# Side-chain swaps in a minibinder for a Burkholderiaceae RES domain-containing protein

Target sequence: MPKQLEESVPSAEKILLALGCRTYTYELDTEFIRASYDAKYVKTASPFKAHRFGPPLEFVKNDGTLEFNWLYMATNALVAVWESQLVVNNRGAGNGYHITRKAIESGVIARIRVNRSLSLWNLGEDHCSRLGIHDIVSSRDHESCQWLGYRIRQAMLSIDARSRPDGFVYPSRRVKGLPALAIADWAVVDLFANAEVVIEPLVHSDIHAYLSADPLLTNPPEVDAPRLVV

Starting binder, 81 residues: MNVLEEAVERADAAGADRFDFILDHDGDSYLVTVHKSGDSYLFEARYADGPDDDDLDNYLARFRYEPDDEDAQDRFLSRLQ

Here is the predicted structure of the unmutated complex.
Amino acid sequence: MPKQLEESVPSAEKILLALGCRTYTYELDTEFIRASYDAKYVKTASPFKAHRFGPPLEFVKNDGTLEFNWLYMATNALVAVWESQLVVNNRGAGNGYHITRKAIESGVIARIRVNRSLSLWNLGEDHCSRLGIHDIVSSRDHESCQWLGYRIRQAMLSIDARSRPDGFVYPSRRVKGLPALAIADWAVVDLFANAEVVIEPLVHSDIHAYLSADPLLTNPPEVDAPRLVV
Amino acid sequence: MNVLEEAVERADAAGADRFDFILDHDGDSYLVTVHKSGDSYLFEARYADGPDDDDLDNYLARFRYEPDDEDAQDRFLSRLQ
Repeated sequence: MPKQLEESVPSAEKILLALGCRTYTYELDTEFIRASYDAKYVKTASPFKAHRFGPPLEFVKNDGTLEFNWLYMATNALVAVWESQLVVNNRGAGNGYHITRKAIESGVIARIRVNRSLSLWNLGEDHCSRLGIHDIVSSRDHESCQWLGYRIRQAMLSIDARSRPDGFVYPSRRVKGLPALAIADWAVVDLFANAEVVIEPLVHSDIHAYLSADPLLTNPPEVDAPRLVV
Repeated sequence: MNVLEEAVERADAAGADRFDFILDHDGDSYLVTVHKSGDSYLFEARYADGPDDDDLDNYLARFRYEPDDEDAQDRFLSRLQ
């Protein structure tokens, strides 16, 4: 961990102390929403793409695969599309937002009804403030968030496997007031073994219709950079 | 010469630690950034119309390229899916 982060990212021991008895439980038959740019990544995250809660770059193996990952879900489609970055801001404040071309072409919305309870550590309410990490969790700064995600994972791994949480719930940076979920890699297989999954194309979904009615939605922008050919 | 070697040559010729390029592959357009880091190069790929560089979750893959890796291009391209 970079030395400048040693004082801002709490130790796994402090995280366990703060969150170990502060779980958020979703009961069986709760429906979750996952947005993905491809149906093949609904039940598994890409092995090469790190996200907000890590892993840090230092934990990318020589073959480019990640030493660990989180699988991200939400409780509604609006959070799902923003957190997954199928929907992104245009450059410059007030210049609107767009659905990426890839998301239009192949993006999906998955409705995931989980036939067991999920036990998640809670970063909502005042728990970010209790840990002094509210700025990190709300920040665009990927390095701090990724190291925080690593330390959360270390704290969970210090617990016996039978009692480990399935992941954590955190406040969405993109949709204020609503939560997002990060599912630990050890829980992903069992979660989907106990779930009913219905997948639909993004462009056929109610969230697409909702976004399409927004005057701030634009066509995807063009990028000005040299082209190289395979 | 493969696309990774060409990107490295262009980054070195520009005398910069960073080079951005568009890669069209299998009907998709990617913005790829190559960073020189010591004796190796880090390639970061994202959708060309994806979020800004400073956004937390803006890349599809990171790929560390060592010169003379014969299979590097195929491994890099497989990660864009």

The site on this RES domain-containing protein consisted mostly of loops. The binder's first strand paired with the target's P226 to L228, with its first helix alongside. A long acidic binder loop faced the target's R52, Q85, R101, R173 and R174, and the second helix reached the target's F48 and V230.

Every structure and binding outcome here was computed rather than measured. Each trial altered the incumbent, the best design so far, and was compared with it.

## Trial 1: F21M

With F21M, interaction with the target was predicted to be less favourable than for the starting design. F21, on the binder's first strand, rested against target L228, as did methionine. However, binder V3 lost touch with L228 and binder L77 with target V230. The rigid ring may have braced these neighbours better than a flexible chain could.

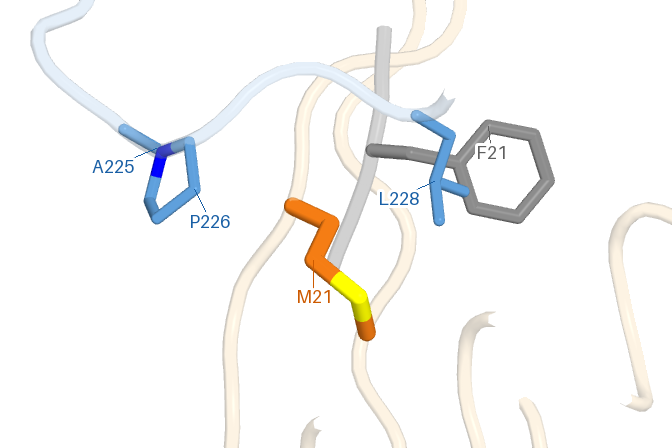
F21M near target A225, P226 and L228, with the old side chain gray, the new one orange and target residues blue. Each close-up shows one of several predicted models, with close polar atoms joined by dashes; some don't hold up in repeat predictions, and the text doesn't count them.

## Trial 2: F21I

F21I, at the same position, impaired predicted binding. Isoleucine still met target L228, and binder D24 gained backbone hydrogen bonds with L228 and V230. But binder F19 came off target P226, and L77 again left V230. A smaller, branched hydrophobe apparently could not replace the ring either.

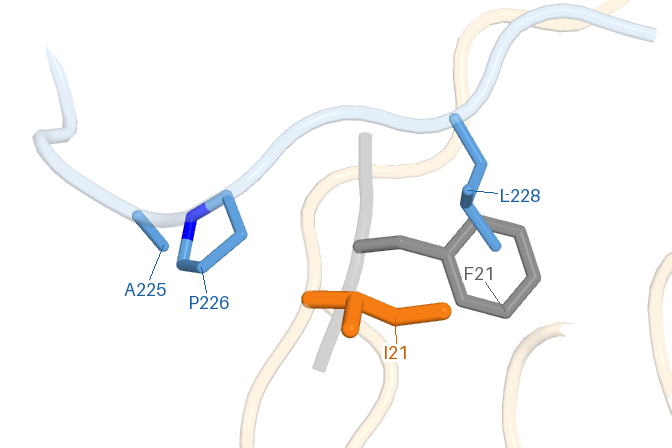
F21I near target A225, P226 and L228.

## Trial 3: L77M

The L77M variant seemed, in the model, to bind about as strongly as the incumbent. Either side chain on the second helix lay against target V230, suggesting that this nonpolar contact tolerated some change of shape. Leucine stayed.

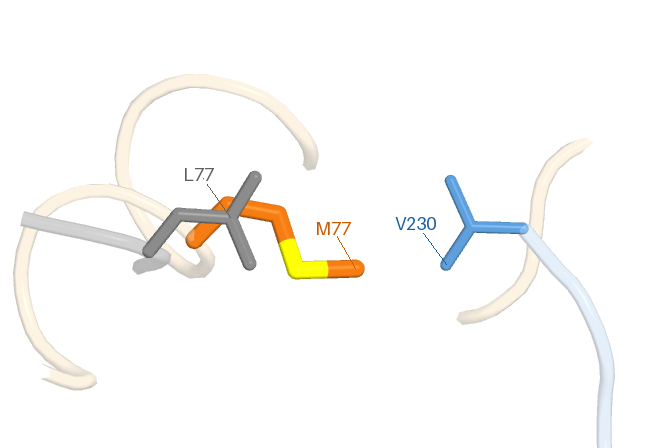
L77M beside target V230.

## Trial 4: L56I

The complex bearing L56I was predicted to be tighter than the incumbent's. In the long loop, leucine had leaned on target R52, D141 and H142, whereas isoleucine only grazed Q85 and H142. Meanwhile, the backbone of binder D55 gained hydrogen bonds to target Q85, R173 and R174. Branching close to the backbone may have favoured a loop shape that offered these bonds. L56I was carried forward.

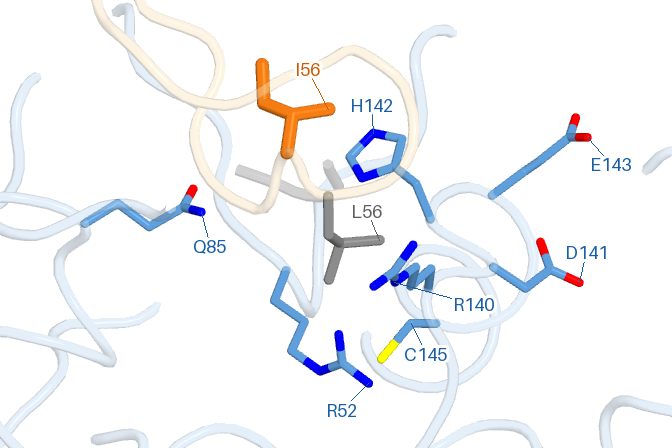
L56I among target R52, Q85, D141 and H142.

## Trial 5: F21E

F21E in the first strand weakened modelled binding. Glutamate still reached target L228, but binder V3 lost that residue and binder F19 lost target P226. A carboxylate is a poor partner for leucine, though the losses resembled those with uncharged replacements, pointing again to the missing ring.

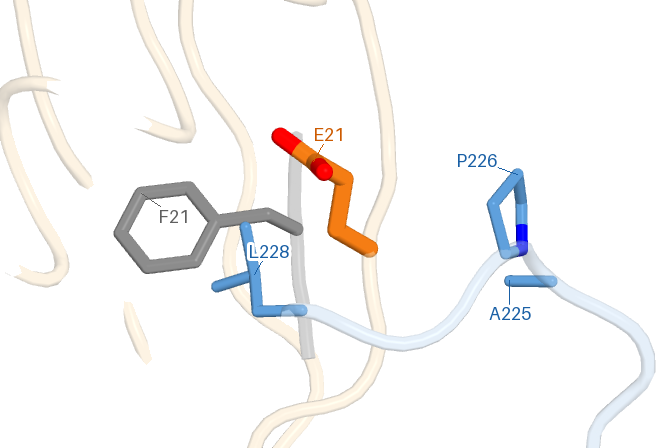
F21E near target A225, P226 and L228.

## Trial 6: D49T

Under D49T, the computed interaction was strongly disfavoured. D49, in the long loop, had formed a salt bridge with target R101 and a hydrogen bond to its backbone. Neutral threonine bonded to target H98 and touched P220 and P221, but let go of R101. The binder shifted, losing contacts with target L57 and Q85, which suggested that the aspartate had anchored the pose.

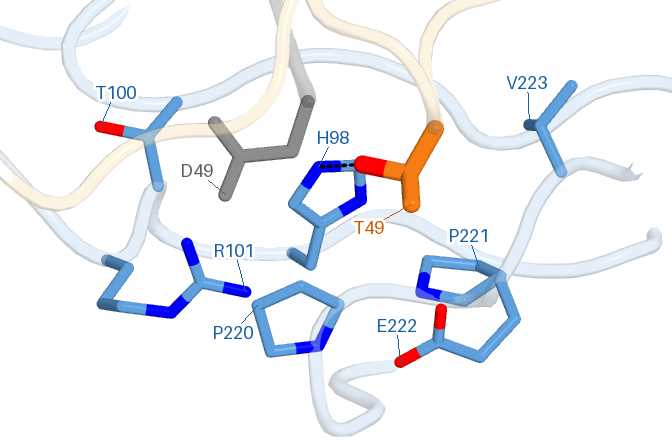
D49T among target H98, T100, R101, P220 and P221.

## Trial 7: Y59H

Y59H reduced predicted binding. At this loop position, tyrosine's backbone had hydrogen-bonded with that of target A50, while histidine merely brushed target K49. Binder P51 and D55 also lost contacts with target Q85. The larger ring may have helped hold the loop's main chain in place.

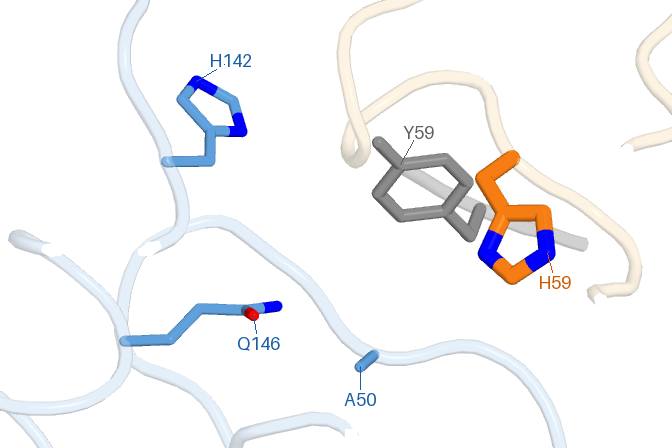
Y59H near target A50, H142 and Q146.

## Trial 8: R10L/D49E

The R10L/D49E variant appeared to bind far less strongly than the incumbent, and the prediction gave no reliable pose. Previously, R10 on the first helix had touched target L228, and loop residue D49 had held target R101. Glutamate keeps the charge but may have been too long for that arrangement. R10L could equally have been responsible, since neither swap was tried alone.

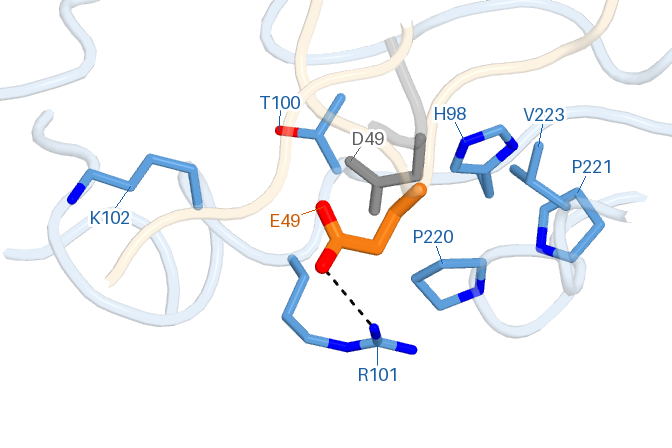
D49E with target H98, T100, R101 and P220.

## Trial 9: A48L

With A48L, the modelled complex was much looser. Alanine in the long loop scarcely reached target V223. Leucine made firm contact, but binder I22 lost its own contact with V223, binder L42 left target L57, and D55 lost its backbone bond to target Q85. The added bulk probably crowded the interface.

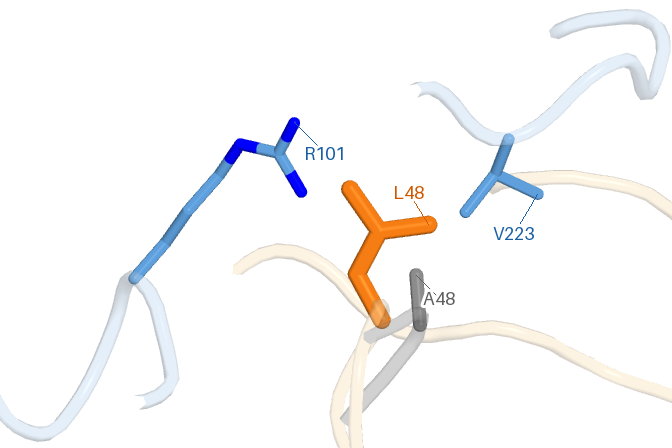
A48L near target R101 and V223.

## Trial 10: L42M

L42M in the binder's third strand sharply weakened predicted binding. Both side chains lay against target L57, so the local contact did not explain the drop. Farther away, binder P51 lost target Q85, and D55 lost backbone bonds to Q85 and R173, hinting at a disturbed loop.

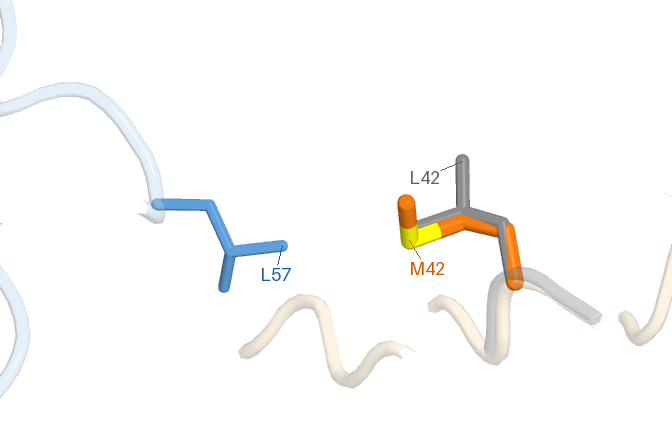
L42M beside target L57, with the old binder laid onto the new pose.

## Trial 11: R79M

Under R79M, interaction with the target was predicted to be favoured. Arginine on the second helix had lain against target F48 and G64 and hydrogen-bonded to the backbone of D63. Methionine gave up that bond but kept the packing. A long, uncharged chain plausibly suited the aromatic surface better. R79M joined L56I in the incumbent.

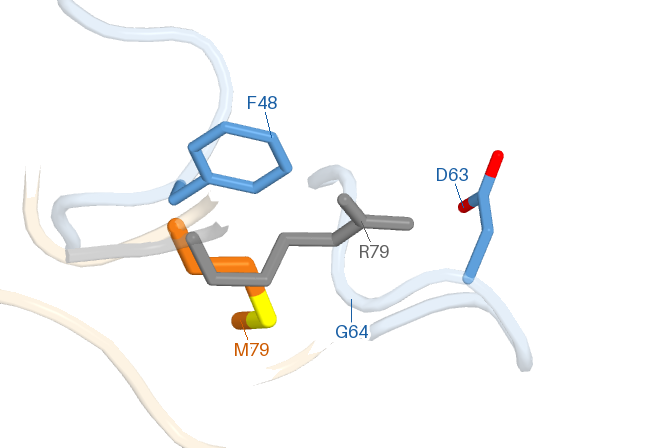
R79M near target F48, D63 and G64.

## Trial 12: D57A/N58L

D57A/N58L, in the long loop, hardly moved predicted binding. Alanine gave up salt bridges with target R52, R173 and R174 but still touched R52 and Q85. Leucine traded asparagine's contact with target K49 and hydrogen bond to the S84 backbone for packing on Y37, while keeping H51. Either those polar contacts contributed little or the new packing offset their loss. The pair was not kept.

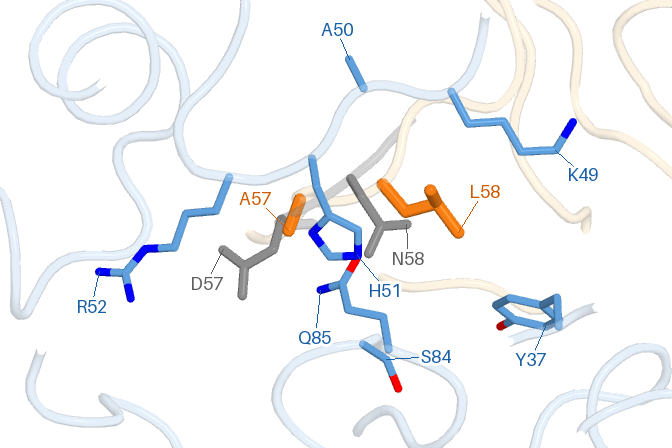
D57A/N58L among target Y37, H51, R52, S84 and Q85.

## Trial 13: L23D

The L23D variant was modelled as binding far less strongly than the incumbent, with no dependable pose. L23, on the first strand, had only skimmed target L228 and V230. Aspartate is charged and a poor strand former, so it may have unsettled the binder's fold or its pairing with the target.

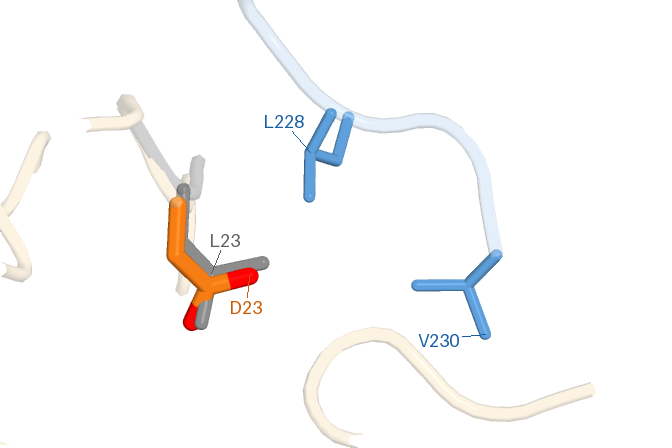
L23D near target L228 and V230.

## Trial 14: E6Y

The complex carrying E6Y was expected to be much looser than the incumbent's. Tyrosine on the first helix touched target L228, as glutamate had. However, binder R10 lost L228, F19 lost target P226, and P51 lost target Q85. The bulky ring may have displaced neighbours from an already well-covered patch.

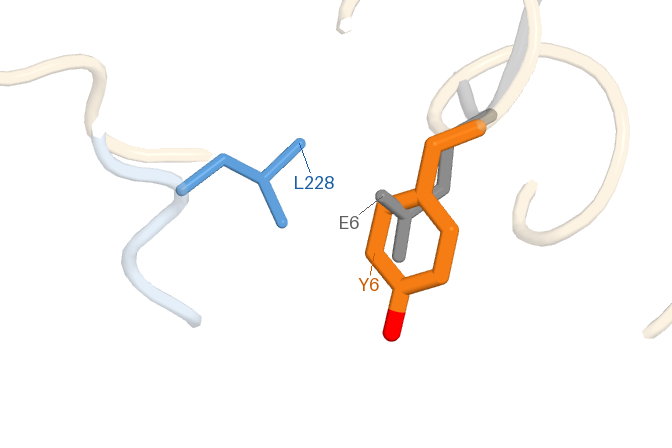
E6Y beside target L228.

## Trial 15: D52Y/M79I

D52Y/M79I in the binder greatly weakened computed binding. In the loop, tyrosine stayed against target R91 but lacked aspartate's salt bridge to it. On the second helix, isoleucine kept methionine's contacts with target F48 and G64. Binder D54 also left target R140, and D55 lost backbone bonds to Q85 and R173. These losses pointed toward the loop, but neither swap was isolated.

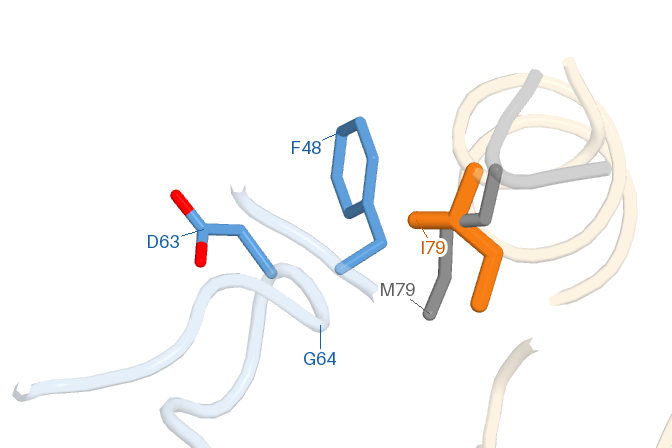
M79I near target F48, D63 and G64.

## Trial 16: P51E

With P51E, the predicted interaction was heavily disfavoured. Proline in the long loop had nestled against target Q85 and V88. Glutamate kept V88 and gained a salt bridge with target R174, but lost Q85. Binder D54 also lost its salt bridge with target R140, and D55 its backbone bond to Q85. Proline's rigidity probably mattered more than another charge pair.

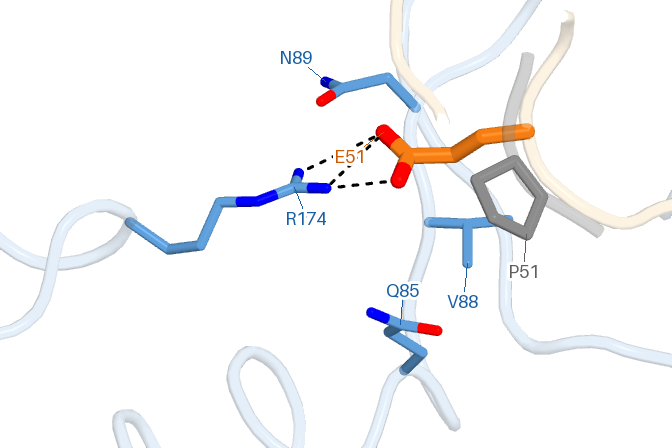
P51E near target Q85, V88, N89 and R174.

## Trial 17: N58S/R75I

N58S/R75I improved predicted binding. In the loop, serine kept contact with target K49 and H51, exchanging asparagine's hydrogen bonds with S84 and Q85 for one to H51. Binder D57 also gained packing and a backbone bond with H51, perhaps because the smaller neighbour let the loop settle closer. On the second helix, isoleucine touched target D63 as arginine had, leaving its role unclear. Both swaps were kept, and neither could be credited alone.

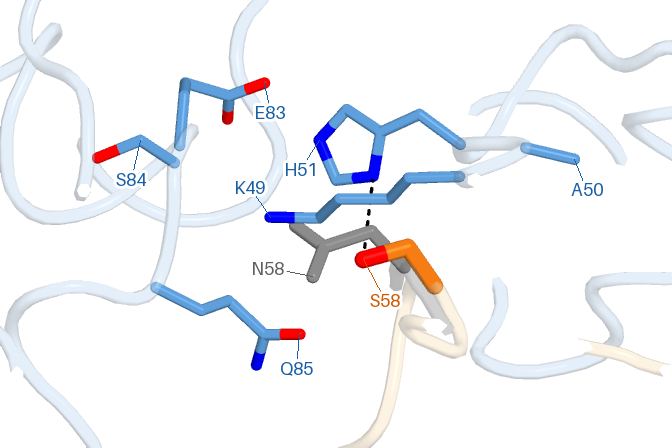
N58S near target K49, H51, S84 and Q85.

## The resulting design

The best design carried L56I/N58S/R75I/R79M. It was predicted to bind far better than the start, with a confidently modelled interface.

Final binder sequence: MNVLEEAVERADAAGADRFDFILDHDGDSYLVTVHKSGDSYLFEARYADGPDDDDIDSYLARFRYEPDDEDAQDIFLSMLQ

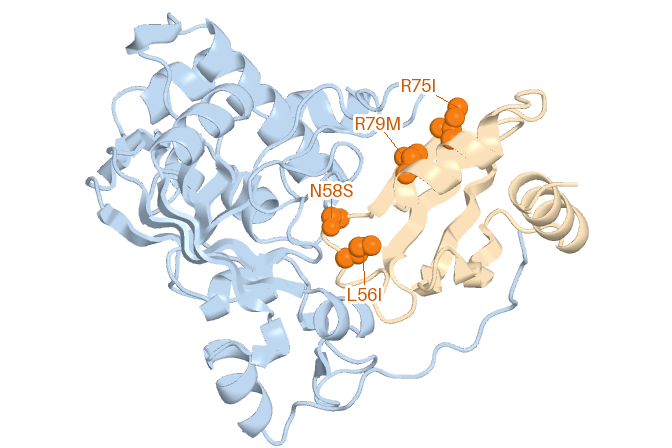
The final complex, with the target pale blue, the binder pale orange and side chains that differ from the start as orange spheres.

## What this target wants from a binder

Along the target's P226 to V230, the predictions favoured a paired binder strand with phenylalanine at 21 and leucine rather than aspartate at 23. Binder position 77 accepted leucine or methionine. Extra bulk nearby, as tyrosine at 6 or leucine at 48, fared badly.

In the binder's long loop, they favoured aspartate at 49 against target R101, proline at 51 against Q85 and V88, isoleucine at 56 and tyrosine at 59. The backbone bond from binder D55 to target Q85 vanished in many weaker designs and looked worth protecting. The salt bridges of binder D57 looked more negotiable, at least alongside N58L.

Elsewhere, they favoured binder L42 against target L57 and methionine at 79 against target F48, with serine at 58 and isoleucine at 75 supported only as a pair. Overall, the predictions favoured preserving the strand's packing and the loop's shape over adding a bulky or charged contact at its neighbours' expense.